Researcher: The target is the type VI secretion system lipoprotein TssJ from Dyella: MKPFFLTTLRAAMLLTLTMLTGCGAWQTTKDTSTDVSRAIFVAKVKQMHLVIEGRAELNRDERGASLPVAMRVYQLKDAKAFEQATYAQLLHDADRVLKADALSHTDIVLAPQATITLNTPMADNAQYVGVVAFFRDPSHAAWRLVMPKAQWKKTDPVTLSVIGNTLEREGDAP

The starting minibinder is: MFDEEDQAMLQAMYFELRAYDREARRRNRGGSRRRRRRYRRAVRILRRAVRRARTREQLFRAYLAILRILLA

In silico complex, binder last:
């Protein structure tokens, strides 16, 4: 009993340790590293982590009073239709114009001096994130922004700044 | 009835309407009949949304409908 029990316990402990250390450490690490490396190399961004900062000066009326601005954040499999769309098309007819390219959208209202944080799953086939801000006066506005999904590998979260009639990504200006 | 984000959306619609009404009154004393019709139509949309909307999506759809009238 004692010799066999100790031998059996030692064998169980060695088998357990082997399963922990050799638990496919070489093969699991190799295969897991290969799959993880391929996933990372293919640049699968899993989350759209987006911070949108509104400044005190925002979407001003003719009297200079700041107003909230309606915004849409699209996940796109291709940016071409979004980039070619007019302001009016995005406001009135986005579903028809973007139909095949738009995978999803998130709707927000950005108030002056507010910060909105979005953290939504990035669709597997999303390649771009397109943002539109429906400023009162689009003719003097930077109302559209398109970012490749790879932007989230450079910074996470991606931060946008909205000031006056301008929507821009922070860190674009040197 | 609505959380703080939904109330902020309703306030945004209200502020947009007030700004539009002030500008319409200032710009055109006699030639703003079209602007007054747009304003009244947008006000009806806001009132309907306050009474009937139950989701944020429904509120935002109302907000876009107001903007389509006012910014077109």
């Amino acid at each position: 009993m004692k010799p066999f029990f100790l031998t059996t316990l030692r064998a169980a402990m060695l088998l357990t340790l082997t399963m922990l250390t050799g638990c496919g450490a070489w093969q699991t690490t190799k295969d897991t590293s290969t799959d993880v490396s391929r996933a990372i190399f293919v640049a699968k961004v899993k989350q759209m982590h987006l911070v949108i900062e509104g400044r005190a000066e925002l979407n001003r009326d003719e009297r200079g009073a700041s107003l909230p601005v309606a915004m849409r954040v699209y996940q796109l499999k291709d940016a071409k239709a979004f980039e070619q769309a007019t302001y009016a098309q995005l406001l009135h007819d986005a579903d028809r114009v973007l139909k095949a390219d738009a995978l999803s959208h998130t709707d927000i209202v950005l108030a002056p001096q507010a910060t909105i944080t979005l953290n939504t799953p990035m669709a597997d086939n999303a390649q771009y994130v397109g943002v539109v801000a429906f400023f009162r006066d689009p003719s003097h506005a930077a109302w559209r922004l398109v970012m490749p999904k790879a932007q989230w590998k450079k910074t996470d979260p991606v931060t946008l700044s909205v000031i006056g009639n301008t929507l821009e990504r922070e860190g674009d200006a040197p | 009835m609505f959380d703080e984000e939904d109330q902020a959306m309703l306030q945004a619609m209200y502020f947009e309407l007030r700004a539009y009404d002030r500008e319409a009154r200032r710009r055109n004393r006699g030639g703003s009949r079209r602007r007054r019709r747009r304003y009244r139509r947008a006000v009806r949309i806001l009132r309907r949304a306050v009474r009937r909307a139950r989701t944020r999506e429904q509120l935002f759809r109302a907000y876009l409908a107001i903007l389509r009238i006012l910014l077109a």

Modeller: Every structure and effect on binding discussed here comes from computation, not from experiment.

Researcher: The first candidate is Ala19→Gly + Glu23→Ala + Tyr63→Ile. In the binder's first helix, Ala19 grazes the target, while Glu23 salt-bridges target Arg136 and hydrogen-bonds to the backbone of target Glu62. Tyr63, in the third helix, rests on target Ala70 and Val109. How does it fare?

Modeller: It ranks far lower than the start. The pose shifts, and Gly19 and Ala23 make no lasting contact, though Ile63 still meets Ala70 and Val109. The lost salt bridge and a helix-loosening glycine may both contribute.

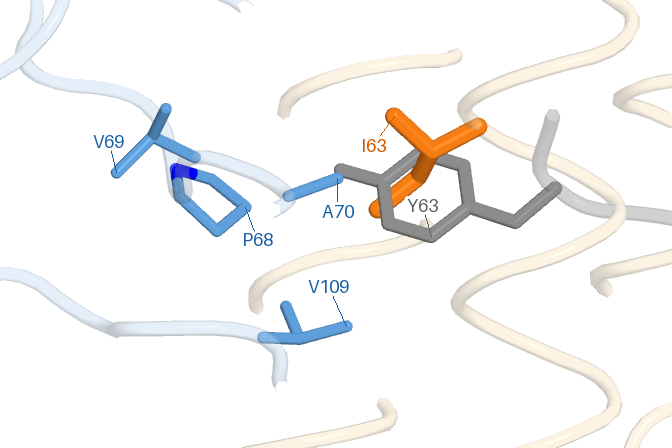
Tyr63→Ile beside target Pro68, Val69, Ala70 and Val109, with the old side chain gray, the new one orange and target residues blue. In every panel, a dashed line is a polar contact in that particular model; the text follows the consensus of the predictions, so the two can differ.

Researcher: What about Leu59→Val? Leu59, in the third helix, has no steady contact with the target.

Modeller: It is predicted to bind much worse. Val59 only brushes target Val109, and the binder shifts, taking its Phe15 off target Pro68. Valine's poorer fit in helices might be responsible.

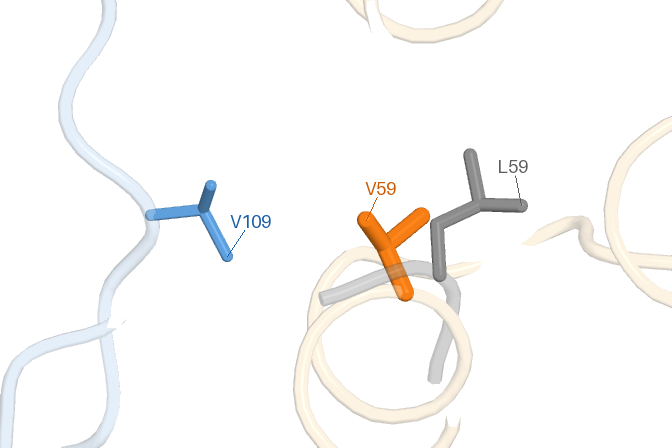
Leu59→Val near target Val109, with the old binder overlaid on the new pose.

Researcher: Next is Arg27→Asn + Leu64→Glu + Arg68→Ile. Arg27 pairs with target Glu62, Leu64 lies against target Phe134, and Arg68 contacts target Leu91 and His92, hydrogen-bonding to the Leu91 backbone.

Modeller: That is far inferior by the score. The binder docks differently, with Asn27 free, Glu64 on target Val109, and Ile68 on target Asp107 and Val109. Putting a charge into a hydrophobic contact is a plausible cost, but it isn't tested separately.

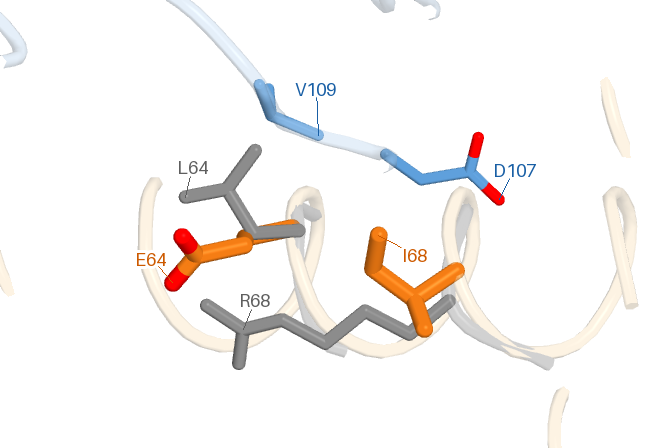
Arg68→Ile and Leu64→Glu near target Asp107 and Val109, with the old binder overlaid on the new pose.

Researcher: And Glu23→Ala alone? Besides bridging to target Arg136, Glu23 sits close to the target's acidic Asp61 and Glu62.

Modeller: It is a poorer predicted binder, though by less than the earlier triple replacement. Ala23 hardly reaches Glu62. The salt bridge and backbone hydrogen bond apparently outweigh the repulsion between acids.

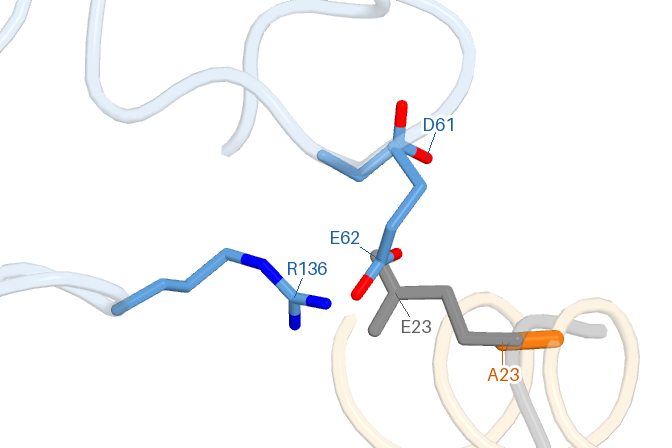
Glu23→Ala with target Asp61, Glu62 and Arg136.

Researcher: How about Glu16→Gln? Glu16, in the first helix, also leans on target Arg136 and forms a salt bridge with it.

Modeller: It is expected to be a much weaker binder, so the start remains the best design so far. Gln16 hydrogen-bonds to the backbone of target Pro68 instead. Glutamine is similar in size but neutral, which suggests that negative charge near Arg136 matters.

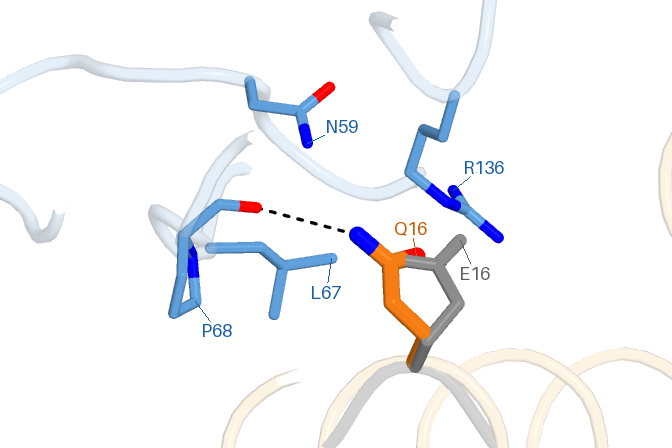
Glu16→Gln with target Asn59, Leu67, Pro68 and Arg136, the old binder overlaid on the new pose.

Researcher: Then Ala72→Leu, at the binder's C-terminus, where the alanine makes no consistent contact?

Modeller: It ranks higher and becomes the best design so far. Leu72 reaches Tyr87, Ala88 and Leu91 on a target helix, and the binder's Leu64 and Leu67 now meet Leu91 too. Covering more of this hydrophobic patch probably outweighs the loss of Arg68's hydrogen bond.

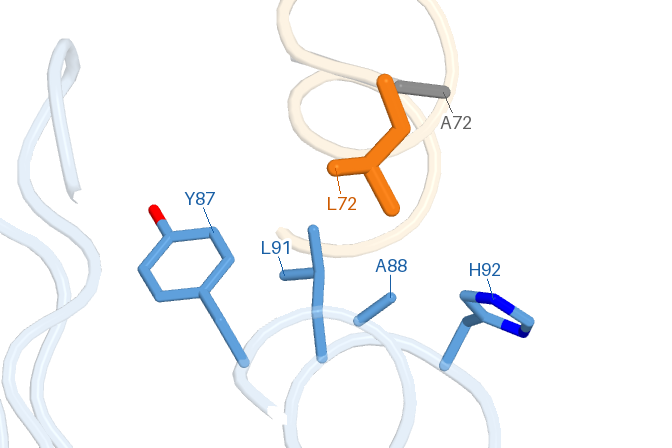
Ala72→Leu with target Tyr87, Ala88, Leu91 and His92.

Researcher: With Leu72 in place, what does Glu16→Ser do? Glu16 still has its salt bridge to target Arg136.

Modeller: It is far inferior by the score, and no reliable pose emerges. Serine is short and uncharged, so the likely problem is again an acid taken away from Arg136.

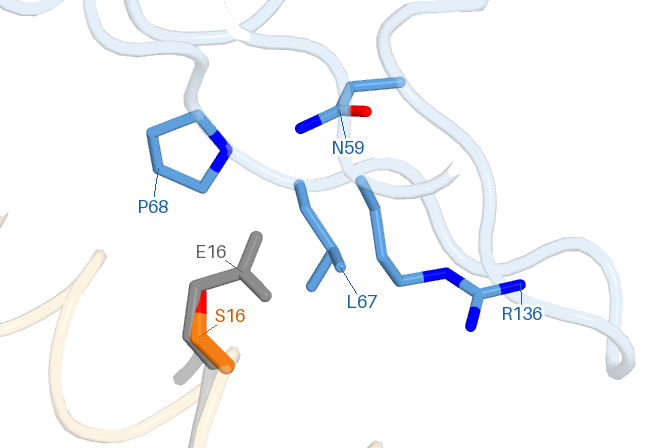
Glu16→Ser with target Asn59, Leu67, Pro68 and Arg136.

Researcher: And Met9→Ile? Met9, early in the first helix, sits against target Val109.

Modeller: It ranks about the same, and Met9 stays. Ile9 keeps the Val109 contact, so either hydrophobic side chain seems to serve.

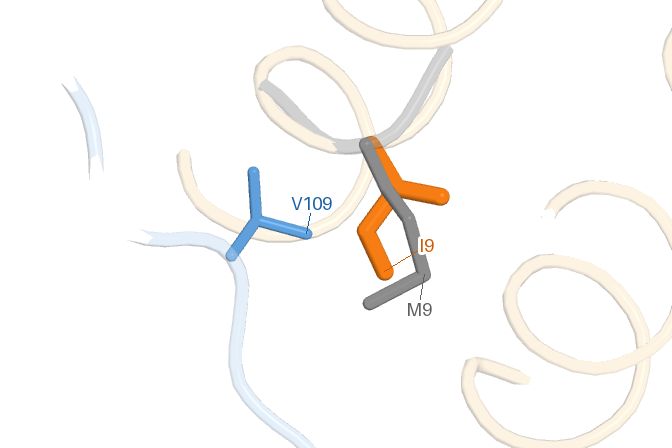
Met9→Ile beside target Val109.

Researcher: What of Met13→Trp, a turn further along? Met13 has no stable contact with the target.

Modeller: It is predicted to bind much worse, with no dependable pose. The contacts don't explain this, though the bulky ring may disturb the binder's packing or docking.

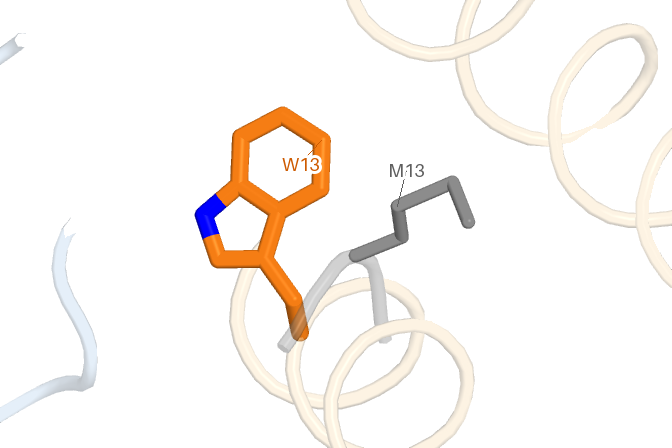
Met13→Trp overlaid on the earlier design's pose, with no target residue close enough to draw.

Researcher: Now Glu16→His + Phe60→Tyr + Leu64→Ile. Glu16 pairs with target Arg136, Phe60 covers target Ala70, Arg72 and Asp107, and Leu64 touches target Leu91 and Phe134.

Modeller: It ranks far lower. In a different pose, His16 skims target Arg72 and Asp107, Tyr60 hydrogen-bonds to target Asn59 and the Ala70 and Phe134 backbones, and Ile64 moves to the target's Pro68–Ala70 stretch and Val109. Losing the acid fits the earlier results, but the other replacements may share the blame.

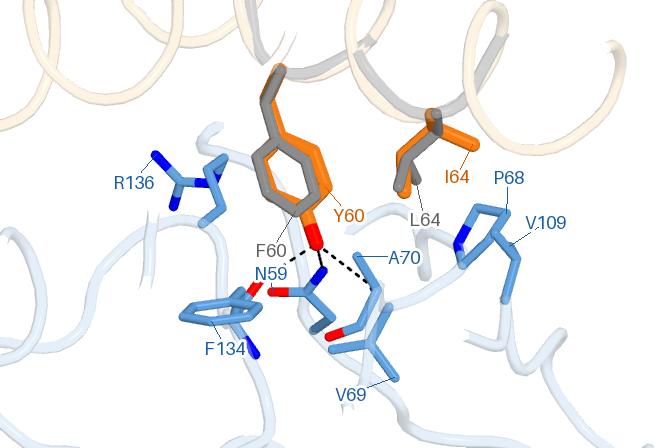
Phe60→Tyr and Leu64→Ile with target Asn59, Pro68, Val69, Ala70, Val109, Phe134 and Arg136, the old binder overlaid on the new pose.

Researcher: What about Glu16→Ser + Tyr20→Glu + Leu64→Ile? Glu16 and Leu64 start with those same contacts, and Tyr20, in the first helix, has no steady partner.

Modeller: This is a better predicted binder, and all three replacements join Leu72 in the best design so far. The pose changes. Glu20 salt-bridges target Arg136 and hydrogen-bonds to the target's Glu62 backbone, Ser16 hydrogen-bonds to target Asp61 and touches target Leu67, and Ile64 keeps Leu91 and Phe134. Since Ser16 alone ranks far lower, Glu20 probably compensates by supplying the acid one helical turn away.

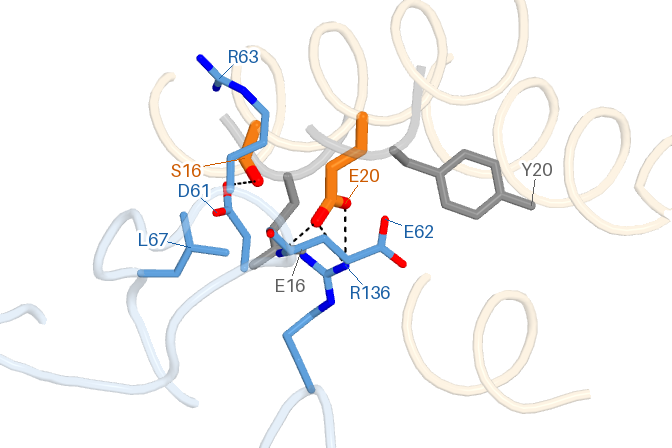
Glu16→Ser and Tyr20→Glu with target Asp61, Glu62, Arg63, Leu67 and Arg136, the old binder overlaid on the new pose.

Researcher: From there, Tyr63→Ile? Tyr63 now lies on target Val69, Ala70 and Phe134, hydrogen-bonding to target Asn59 and the Phe134 backbone.

Modeller: It is expected to be a much weaker binder, and its placement is uncertain. Isoleucine lacks both the broad ring and the hydroxyl, and this pocket probably uses both.

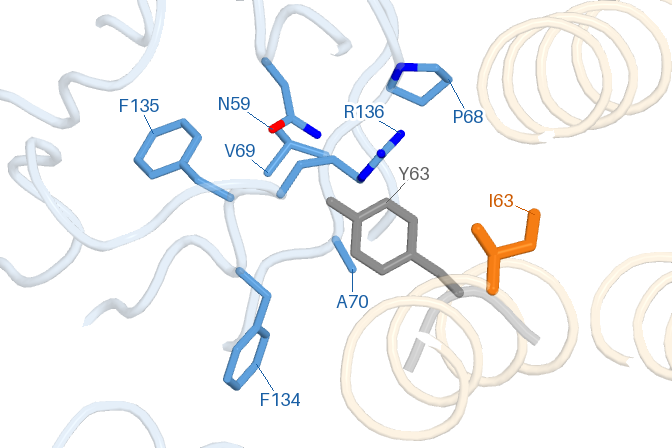
Tyr63→Ile overlaid on the earlier design's pose, with target Asn59, Pro68, Val69, Ala70, Phe134, Phe135 and Arg136.

Researcher: And Glu20→Tyr, restoring the original residue? Glu20 lies against target Asp61 and Glu62 while pairing with Arg136.

Modeller: It is far inferior by the score and yields no trustworthy pose. This isolates Glu20: Ser16 and Ile64 don't suffice without it, presumably because neither position 16 nor 20 then offers Arg136 an acid.

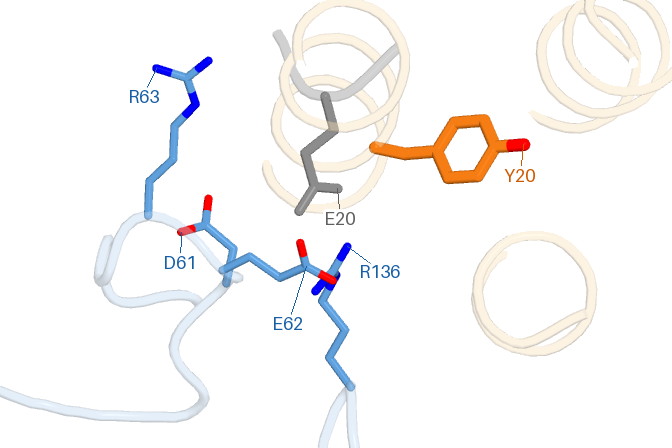
Glu20→Tyr with target Asp61, Glu62, Arg63 and Arg136.

Researcher: Next is Ser16→Arg + Ala19→Arg + Leu59→Phe. Ser16 hydrogen-bonds to target Asp61, Ala19 touches target Arg63, and Leu59 now rests on target Val109.

Modeller: It is predicted to bind much worse. The pose shifts, Arg16 lands near target Arg136, Arg19 sits near target Arg63, and Phe59 loses steady contact. Repulsion between positive charges is a likely contributor, although the effects can't be separated.

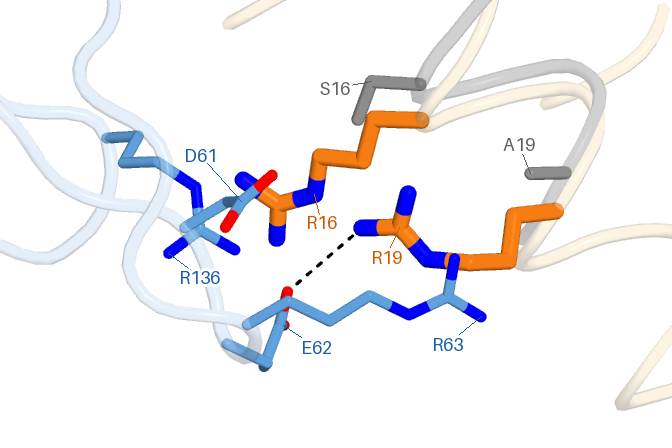
Ser16→Arg and Ala19→Arg with target Asp61, Glu62, Arg63 and Arg136, the old binder overlaid on the new pose.

Researcher: How about Met9→Trp + Ala12→Leu + Leu67→Met? Met9 contacts target Pro68, Val109 and Ala111, and Ala12 grazes the target's Leu67. The binder's own Leu67 meets target Leu91, Phe134 and Arg136.

Modeller: It ranks far lower. Trp9 trades target Val109 for Pro112, Leu12 presses on target Leu67, and Met67 trades target Phe134 for Tyr87. The binder's Tyr39 also loses its hydrogen bond to target Glu62. The added bulk may spoil a close fit, but no single cause stands out.

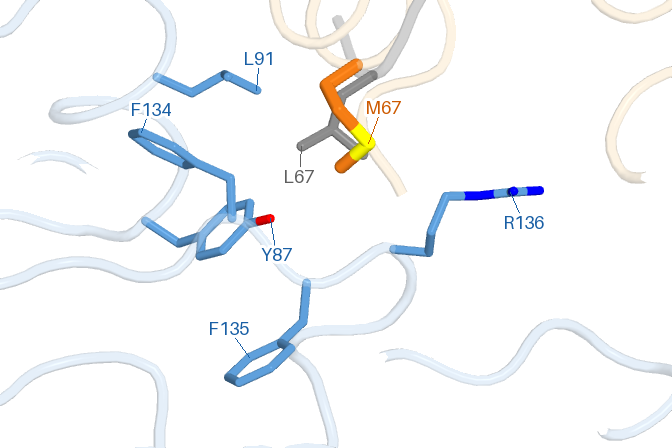
Binder Leu67→Met with target Tyr87, Leu91, Phe134, Phe135 and Arg136.

Researcher: And Glu57→Gln? Glu57, in the third helix, makes no regular contact with the target.

Modeller: It is level by the score, so Glu57 stays. Gln57 also remains clear of the target, which probably explains why the charge matters little.

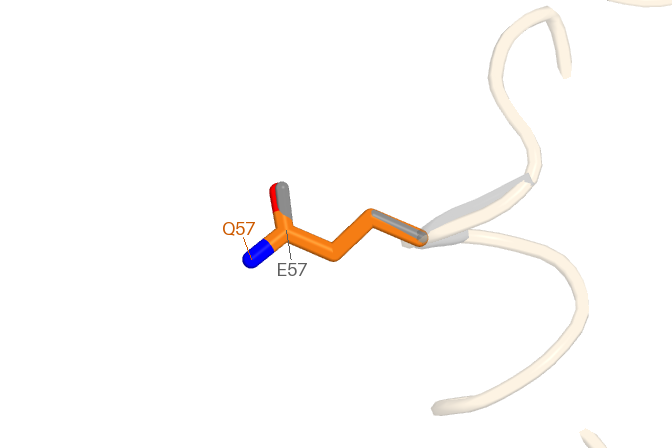
Glu57→Gln, with no target residue close enough to draw.

Researcher: Which design is best overall?

Modeller: The one carrying Glu16→Ser + Tyr20→Glu + Leu64→Ile + Ala72→Leu. It is predicted to bind far better than the start, with a confidently modelled interface. Its sequence is: MFDEEDQAMLQAMYFSLRAEDREARRRNRGGSRRRRRRYRRAVRILRRAVRRARTREQLFRAYIAILRILLL

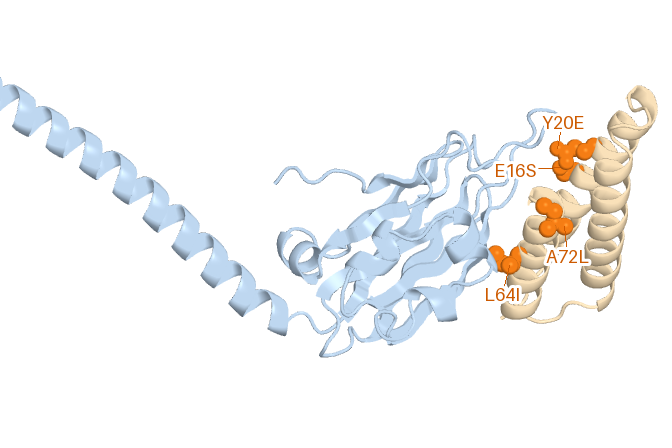
The final complex, with the target pale blue, the binder pale orange and side chains that differ from the start as orange spheres.

Researcher: What does this target want from a binder?

Modeller: The predictions favor an acid facing target Arg136, supplied by Glu16 at the start and by Glu20 in the final pose. Around it, the binder's Ser16 bonds to target Asp61, and its Arg35 and Tyr39 engage target Glu62.

They also favor a largely hydrophobic third helix. Binder Tyr63 supplies a ring and hydrogen bonds between target Asn59, Ala70 and Phe134. Binder Leu59 and Phe60 cover target Val109, helped by Met9 from the first helix, while binder Ile64 and Leu67 cover target Leu91 and Phe134, with Arg68 bonding to the Leu91 backbone. Leucine at position 72 helps when introduced, though it has no steady contact in the final pose.

The predictions argue against removing the acid near Arg136 without supplying another, replacing Tyr63 with isoleucine, and placing valine at 59 or tryptophan at 13. Arginines facing the target's arginines and extra bulk at 9 and 12 also look unfavorable, but that evidence comes only from combined replacements.